Shaping a minibinder against a DUF3052 domain protein

An arginine projects from a loop of the DUF3052 domain-containing protein of Clostridiaceae, offering both a positive charge and a long stem to pack against. It lies in the site addressed here by a helical minibinder of 74 residues. Every structure and every verdict on binding that follows comes from computation, not experiment.

Target sequence: MELLKKLKRKSQGQLVLLDLPELLEPLRKEFEDILSVENSLKEDKADFILAFFHTQEEIREKVPFIMEKVHADTLLWVSYPKKSSRKVSSDITRDKGWEIFGEYGYEPVSQISISEDYSALRFRPLKNIRSFRRNEEMILSEEGRKRSKGERGE

Starting binder sequence: SDLGLEKRTPKELSEFLYELKNYADYDDNIEYLIFGASQSARGAFKSKDPEKKARLKRDAINTIREILREIAKQ

Predicted starting complex, target first:
Amino acid sequence: MELLKKLKRKSQGQLVLLDLPELLEPLRKEFEDILSVENSLKEDKADFILAFFHTQEEIREKVPFIMEKVHADTLLWVSYPKKSSRKVSSDITRDKGWEIFGEYGYEPVSQISISEDYSALRFRPLKNIRSFRRNEEMILSEEGRKRSKGERGE
Amino acid sequence: SDLGLEKRTPKELSEFLYELKNYADYDDNIEYLIFGASQSARGAFKSKDPEKKARLKRDAINTIREILREIAKQ
């Protein structure tokens, strides 16, 4: 499955798959053919999460619960509708709606296409990002802004 | 470098970064550098402040040079 390779799955035996859109329901079976799929957060921290969002409100409401179940090495992907989608509209973009992750010291590090209608971003804790160079206006966390200035010799 | 990076527009730099992404799966560090350089190039494209535009363009170019050095180590 090429999508799992794009998601950088290696040894993770379970995917926590949150709010998979009906449009993408065939993906559930493709995942289930390869690994265990759980449709909700549990008591233990998860190693691999793919969560779908359609509004900025949903991100703000749900991300705190997701982050309770994340550890520093969790493979964390968040998916949102593409601007180019004719089937799904959203107030989320690659650059808009993700500010809450900054409160947790997390920054986006990669973007992939899930399908014709959905993109995904990978989030990691800042401490796990070796080379942190990007537009300062897009930095979400205060520690990321301080580190950005230090790497420029400021 | 002689790739003409300094003469490229922010949009052309973004196109070059897209081409780099298409060649193969890279290790996480190269992927993170591509993601960051793309943000810098888009920021340079959007900025109305000439000093900020020049700085972000320089940041994108320097990061592209680092990407190319990392690829060359493979």
């Amino acid at each position: 499955m090429e999508l799992l390779k794009k998601l950088k799955r290696k040894s993770q035996g379970q995917l926590v798959l949150l709010d998979l859109p009906e449009l993408l329901e065939p993906l559930r079976k493709e995942f289930e053919d390869i690994l265990s799929v759980e449709n909700s957060l549990k008591e233990d921290k998860a190693d691999f999460i793919l969560a779908f969002f359609h509004t900025q409100e949903e991100i703000r409401e749900k991300v705190p619960f997701i982050m309770e179940k994340v550890h520093a090495d969790t493979l964390l992907w968040v998916s949102y509708p593409k601007k180019s989608s004719r089937k799904v509209s959203s107030d989320i973009t690659r650059d808009k709606g993700w500010e809450i992750f900054g409160e947790y010291g997390y920054e986006p590090v990669s973007q992939i296409s899930i399908s014709e209608d959905y993109s995904a971003l990978r989030f990691r804790p800042l401490k796990n990002i070796r080379s942190f160079r990007r537009n300062e206006e897009m930095i979400l966390s205060e520690e990321g802004r301080k580190r950005s200035k230090g790497e420029r010799g400021e | 470098s002689d790739l003409g990076l300094e003469k490229r527009t922010p949009k052309e730099l973004s196109e070059f970064l897209y081409e780099l992404k298409n060649y193969a799966d890279y290790d996480d560090n190269i992927e993170y550098l591509i993601f960051g350089a793309s943000q810098s190039a888009r920021g340079a494209f959007k900025s109305k402040d000439p000093e900020k535009k020049a700085r972000l363009k320089r940041d994108a170019i320097n990061t592209i040079r680092e990407i190319l050095r990392e690829i060359a180590k493979q």

This arginine, the target's Arg134, joins Pro108, Val109, Ser110 and Leu121 of the neighboring strands around Phe35, on the binder's second helix. The binder's third helix makes salt bridges with the target's Arg133, Glu136, Glu137 and Arg152. All substitutions are in the binder, and each variant is compared with the parent sequence, the best design up to that point.

Phe35→Asp comes out far behind in the prediction. The aspartate forms salt bridges with the target's Arg94 and Arg134, but gives up the ring's packing against Pro108 and Leu121. Charge pairing seems a poor exchange for nonpolar contact here.

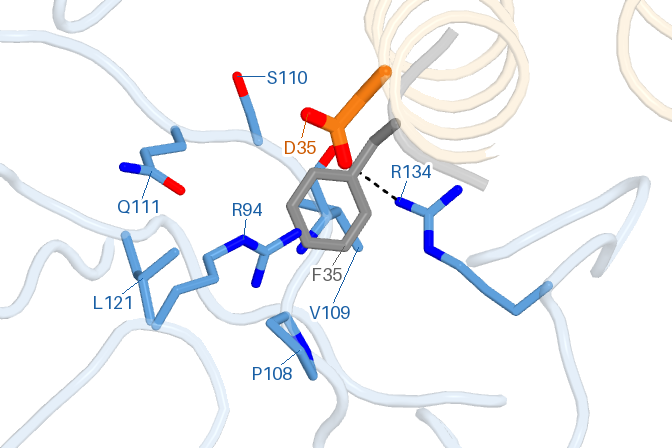
Phe35→Asp among target residues including Pro108, Leu121 and Arg134, with the old side chain gray, the new one orange and the target blue. The close-ups each come from a single predicted structure, whose polar contacts are dashed; some don't hold up in repeat predictions, and the text doesn't count them.

Lys52→Leu, on the third helix, is predicted to impair binding severely. The lysine lies against the target's Glu137 and pairs with its charge, whereas leucine finds no lasting partner. The lost salt bridge is the likely cause.

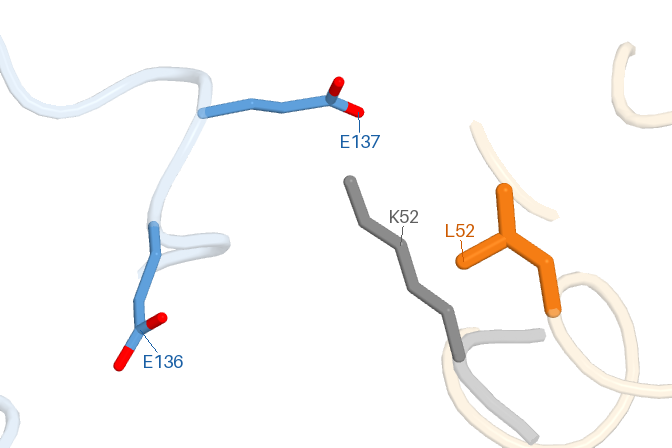
Lys52→Leu beside the target's Glu136 and Glu137.

With Phe35→Asn, computed binding goes down sharply. The variant cannot be placed on the target with confidence, so its contacts are unknown. Like aspartate, asparagine is probably too small and polar to stand in for the ring.

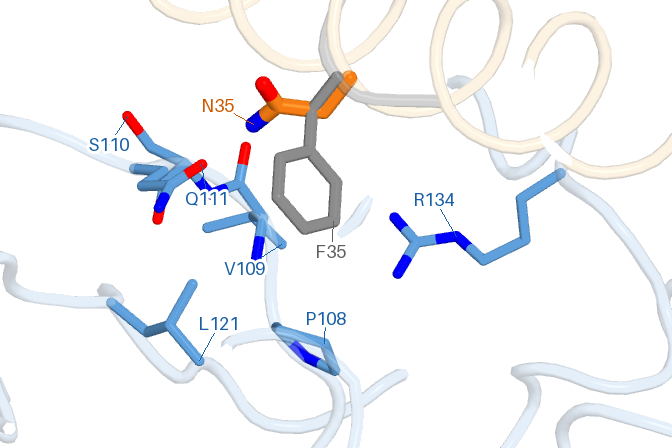
Phe35→Asn, laid onto the parent's pose, near the target's Pro108, Val109, Leu121 and Arg134.

Lys46→Ala, on the second helix, greatly reduces predicted binding. The lysine only grazes the target's Asp95, and alanine holds no contact. The binder's Arg42 also loses its salt bridge to Asp95, but the contacts do not clearly account for so large an effect.

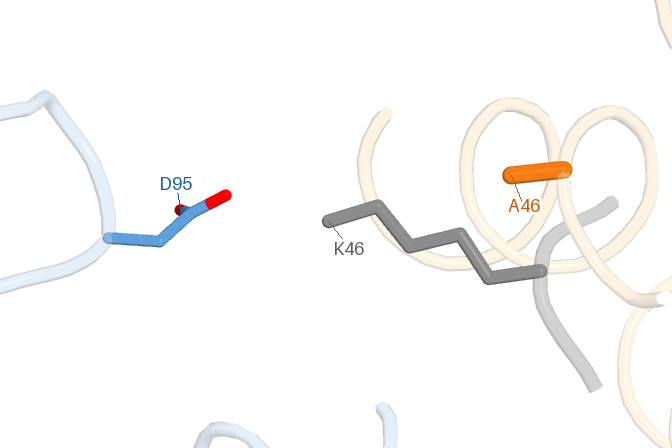
Lys46→Ala near the target's Asp95.

When Asp25→Thr and Arg55→Tyr are made together, the modelled interface deteriorates badly. Loop position 25 just brushes the target's Lys8 with either residue. On the third helix, position 55 exchanges a salt bridge to the target's Glu136 for a hydrogen bond to Arg152, while the binder's Glu66 loses its pairing with Arg133. Lost charge pairs may be responsible, but the two substitutions cannot be judged separately.

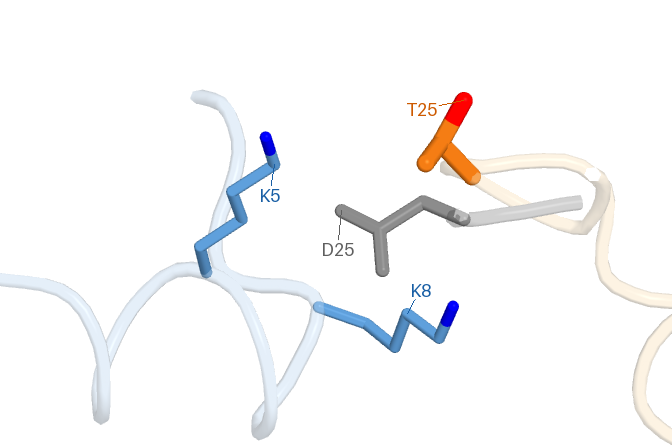
Asp25→Thr near the target's Lys5 and Lys8.

Arg42→Trp, on the second helix, comes out behind in the prediction. The arginine packs against the target's Arg94, despite their like charges, and forms a salt bridge with Asp95. Tryptophan makes only a glancing contact with Arg94, so its bulk apparently replaces neither interaction.

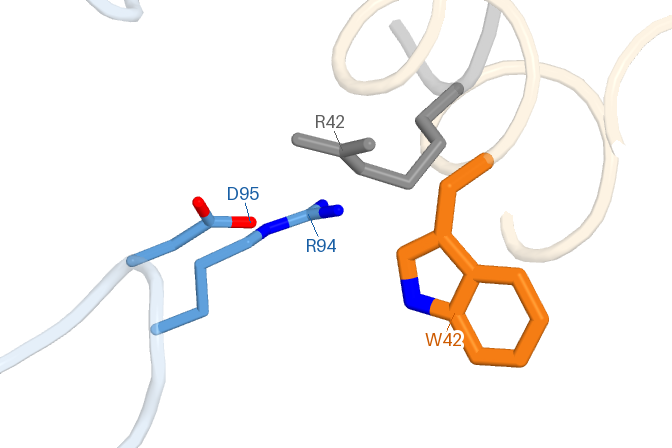
Arg42→Trp beside the target's Arg94 and Asp95.

Ser40→Asn is predicted to improve binding greatly. From the second helix, serine scarcely reaches the target's Arg134 and Asn135. The longer asparagine packs against Asn135 and hydrogen bonds to its backbone, as the binder's Gln39 now does too. Closer engagement of this loop probably explains the gain, and the variant becomes the parent sequence.

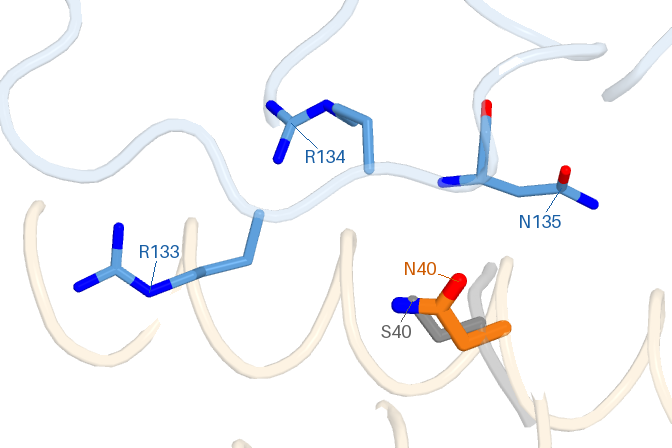
Ser40→Asn against the target's Arg133, Arg134 and Asn135.

With Tyr32→Asn, also on the second helix, computed binding goes up. The tyrosine packs on the target's Val109 and Arg124 and hydrogen bonds to Arg122 and Arg124. Asparagine bonds instead to Arg134 and the backbone of Ser131, which suggests that a short amide holding the loop serves better than a ring facing the strands. Asn32 is carried forward alongside Asn40.

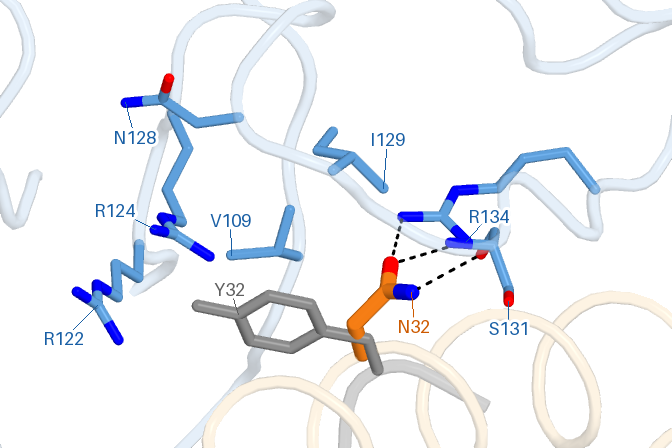
Tyr32→Asn among the target's Val109, Arg122, Arg124, Ser131 and Arg134.

Phe35→Tyr leaves predicted binding essentially unchanged. The ring still packs against the target's Pro108, Val109, Ser110 and Arg134, though no longer against Gln111 or Leu121. The hydroxyl appears tolerable but adds no benefit, and Phe35 stays.

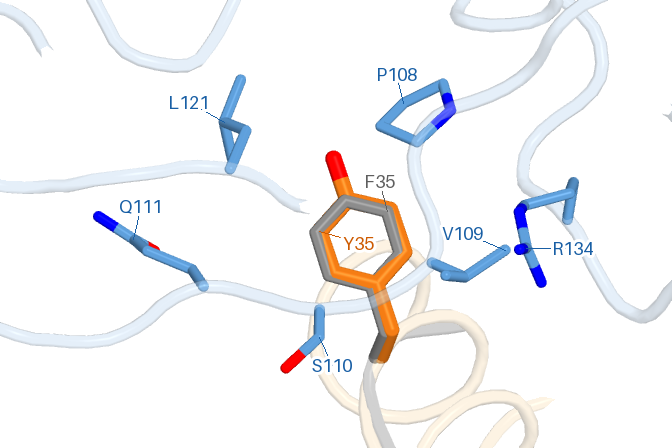
Phe35→Tyr with the target's Pro108, Val109, Ser110, Gln111, Leu121 and Arg134.

Asn40→Phe comes out level in the prediction. The hydrogen bond to the target's Asn135 backbone disappears, but the ring lies across Arg133, Arg134 and Asn135. Packing can apparently substitute for that bond. The parent sequence keeps Asn40.

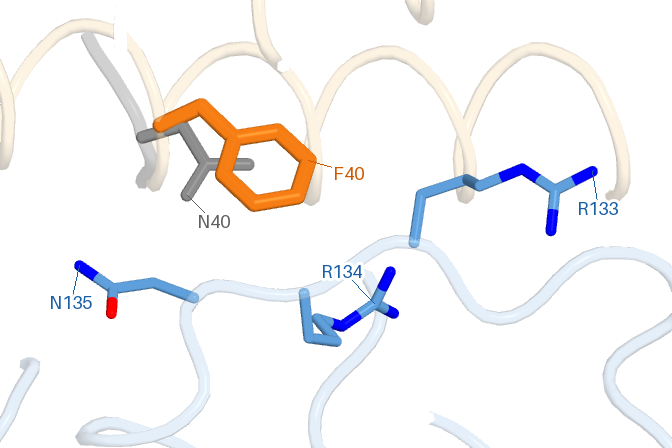
Asn40→Phe alongside the target's Arg133, Arg134 and Asn135.

Gly36→Lys causes a steep fall in computed binding, and no reliable pose emerges. In the parent, this glycine of the second helix lightly touches the target's Arg133 and Arg134. A long, positive side chain would plausibly crowd and repel both.

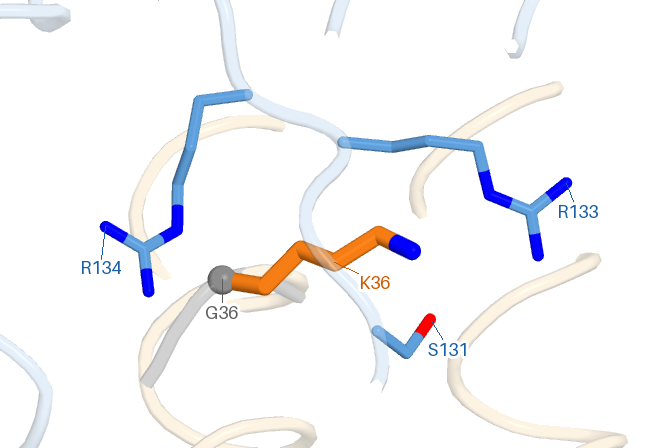
Gly36→Lys near the target's Ser131, Arg133 and Arg134.

Arg42→Tyr makes no appreciable difference to predicted binding and is not retained. In this parent, the arginine still packs on the target's Arg94 but no longer pairs with Asp95, and tyrosine only skims the two. Having no salt bridge to lose may be why this ring is tolerated where tryptophan was not, although ring size could also matter.

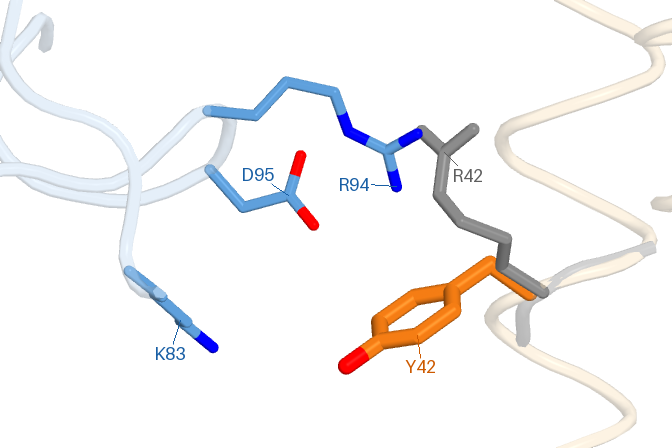
Arg42→Tyr near the target's Lys83, Arg94 and Asp95.

With Leu33→Arg, on the second helix, the modelled interface deteriorates. Leucine sits at the fringe of the target's Ser131 and Arg133. Arginine packs against Ser131, but the binder's Gln39 loses its hydrogen bond to Asn135 and Asn40 loses its packing there. Added positive charge may unsettle this arginine-rich loop.

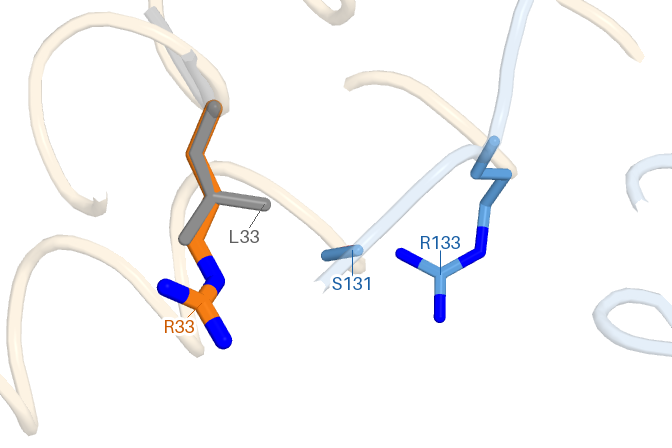
Leu33→Arg beside the target's Ser131 and Arg133.

Predicted binding is about the same after Phe35→Leu. Leucine keeps the packing against the target's Pro108 and Val109 and adds Arg94, while giving up the ring's other contacts. Taken with the earlier substitutions here, this suggests that hydrophobic bulk matters more than aromaticity. Phe35 remains in the parent.

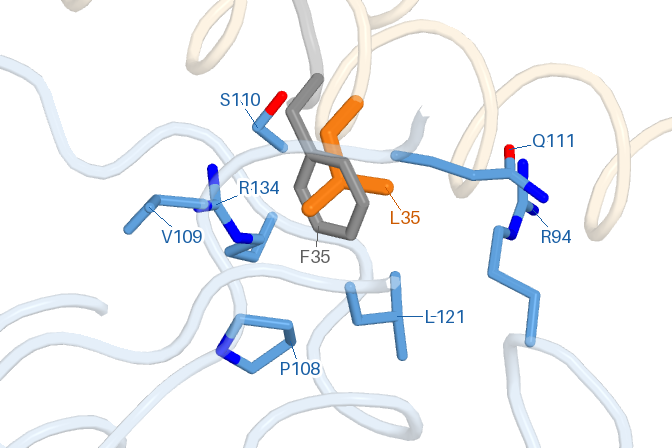
Phe35→Leu among target residues including Arg94, Pro108, Val109 and Arg134.

Asp59→Arg, on the third helix, neither raises nor lowers computed binding appreciably, and is set aside. The aspartate's original salt bridge to the target's Arg152 is already absent in this parent. Arginine packs against Arg152, a contact perhaps offset by their like charges.

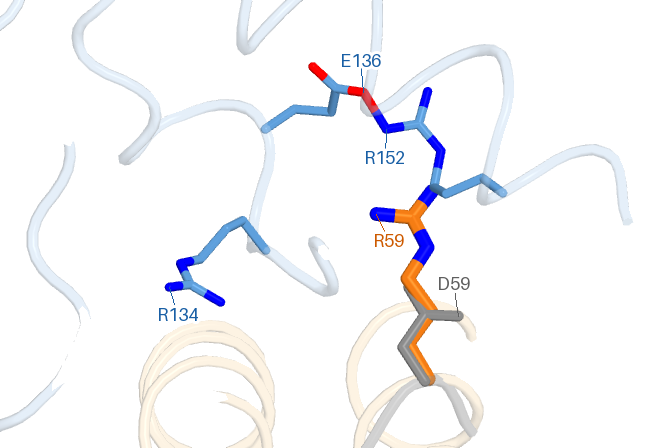
Asp59→Arg near the target's Arg134, Glu136 and Arg152.

Asp27→Ser combined with Asn40→Leu comes out ahead in the prediction. Loop position 27 loses a faint contact with the target's Lys8, which now forms a salt bridge with the binder's Asp25. Leucine at 40 trades the backbone hydrogen bond for packing against both Arg134 and Asn135 of the target. Either substitution could supply the gain, and both enter the parent sequence.

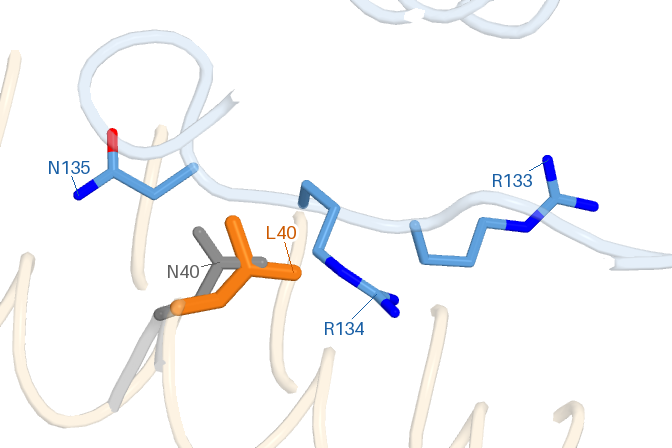
Asn40→Leu against the target's Arg133, Arg134 and Asn135.

Leu40→Lys together with Glu66→Pro is predicted to impair binding. Lysine packs on the same target residues as leucine, but brings a positive charge close to Arg134. Proline removes the glutamate's hydrogen bond to the target's Ser131 and salt bridge to Arg133, and may distort the third helix. The pair does not reveal which change is at fault.

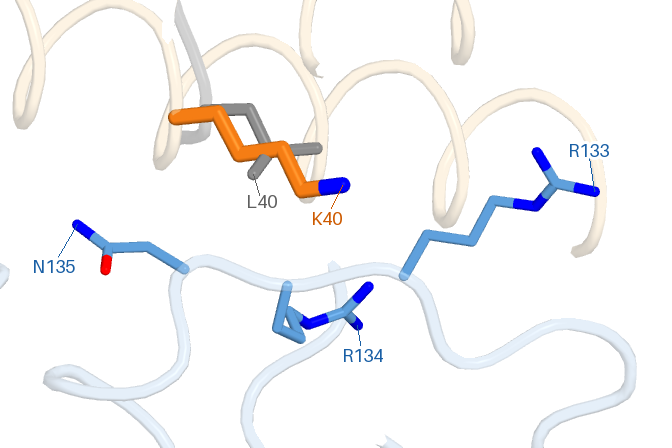
Leu40→Lys beside the target's Arg133, Arg134 and Asn135.

Glu66→Ala leaves computed binding much as it was, and the parent keeps Glu66. Alanine loses the same two polar interactions and only brushes the target's Arg133, which gains contacts from the binder's Leu33 and Asn62. The glutamate therefore seems dispensable, pointing to proline itself or to Lys40 as the problem in the preceding variant.

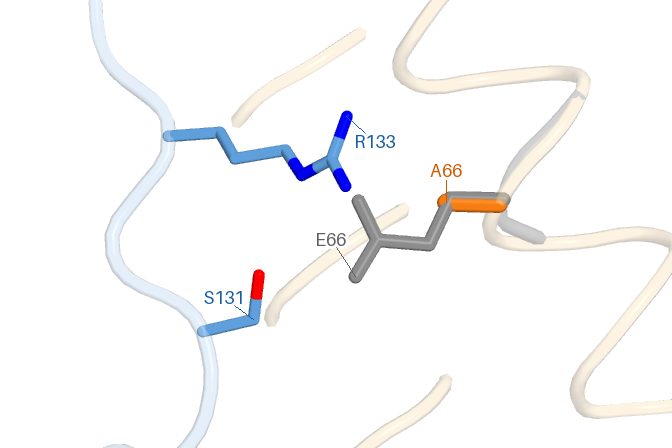
Glu66→Ala near the target's Ser131 and Arg133.

With Lys21→Gln and Glu31→Asp, predicted binding is reduced. On the first helix, Lys21 hydrogen bonds to the backbone of the target's Gln111, a residue that glutamine hardly reaches. On the second, Asp31 forms a salt bridge with the target's Lys8 in place of glutamate's marginal contacts. The new pair may not repay the lost hydrogen bond, though neither substitution is tested alone.

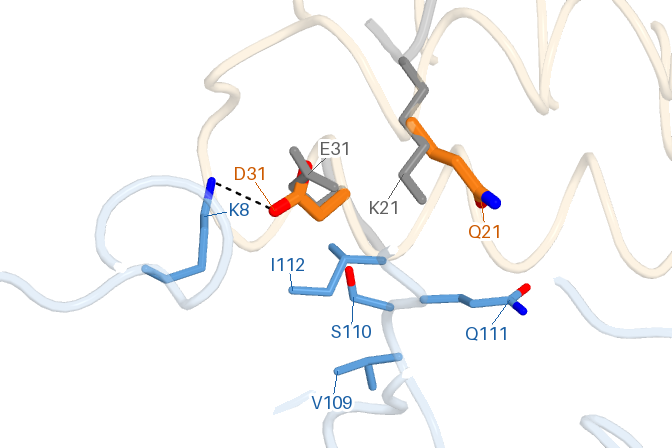
Lys21→Gln and Glu31→Asp near the target's Lys8, Val109, Ser110, Gln111 and Ile112.

The best design overall carries Asp27→Ser, Tyr32→Asn and Ser40→Leu. It comes out far ahead of the starting binder in the prediction, and its interface is modelled with confidence.

Final binder sequence: SDLGLEKRTPKELSEFLYELKNYADYSDNIENLIFGASQLARGAFKSKDPEKKARLKRDAINTIREILREIAKQ

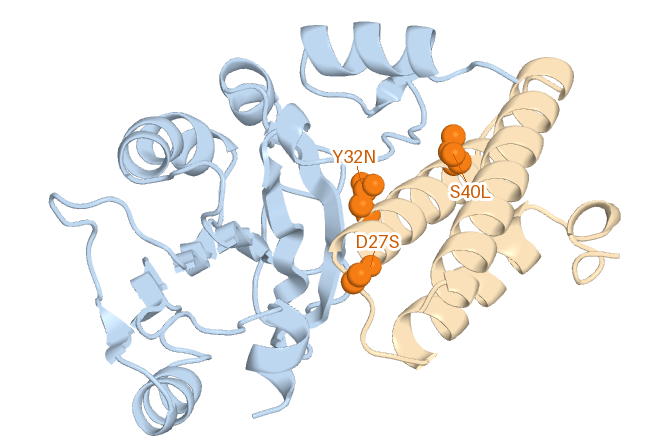
The whole final complex, with the target pale blue, the binder pale orange and side chains that differ from the start as orange spheres.

Against this target, the predictions favor a second helix that covers the strands around Val109 and holds the loop from Ser131 to Asn135. Binder position 35 needs a sizeable hydrophobic side chain, with phenylalanine, tyrosine and leucine all serving. Position 32 does better with asparagine, which bonds to the loop, than with tyrosine. Position 40 should reach the target's Asn135, as asparagine, phenylalanine and leucine do, and leucine accompanied by Ser27 gives the best computed result.

Around this core, the predictions favor keeping the binder's Gly36, Lys46 and Lys52, the last paired with the target's Glu137. Lys21 and Arg55 may also be worth preserving, although each is changed only as part of a pair. Positions 59 and 66 tolerate arginine and alanine respectively, and position 42 accepts tyrosine. The choices to avoid are small polar residues at 35, tryptophan at 42, long positive side chains at 33 or 36 beside the target's arginine-rich loop, and Lys40 combined with Pro66.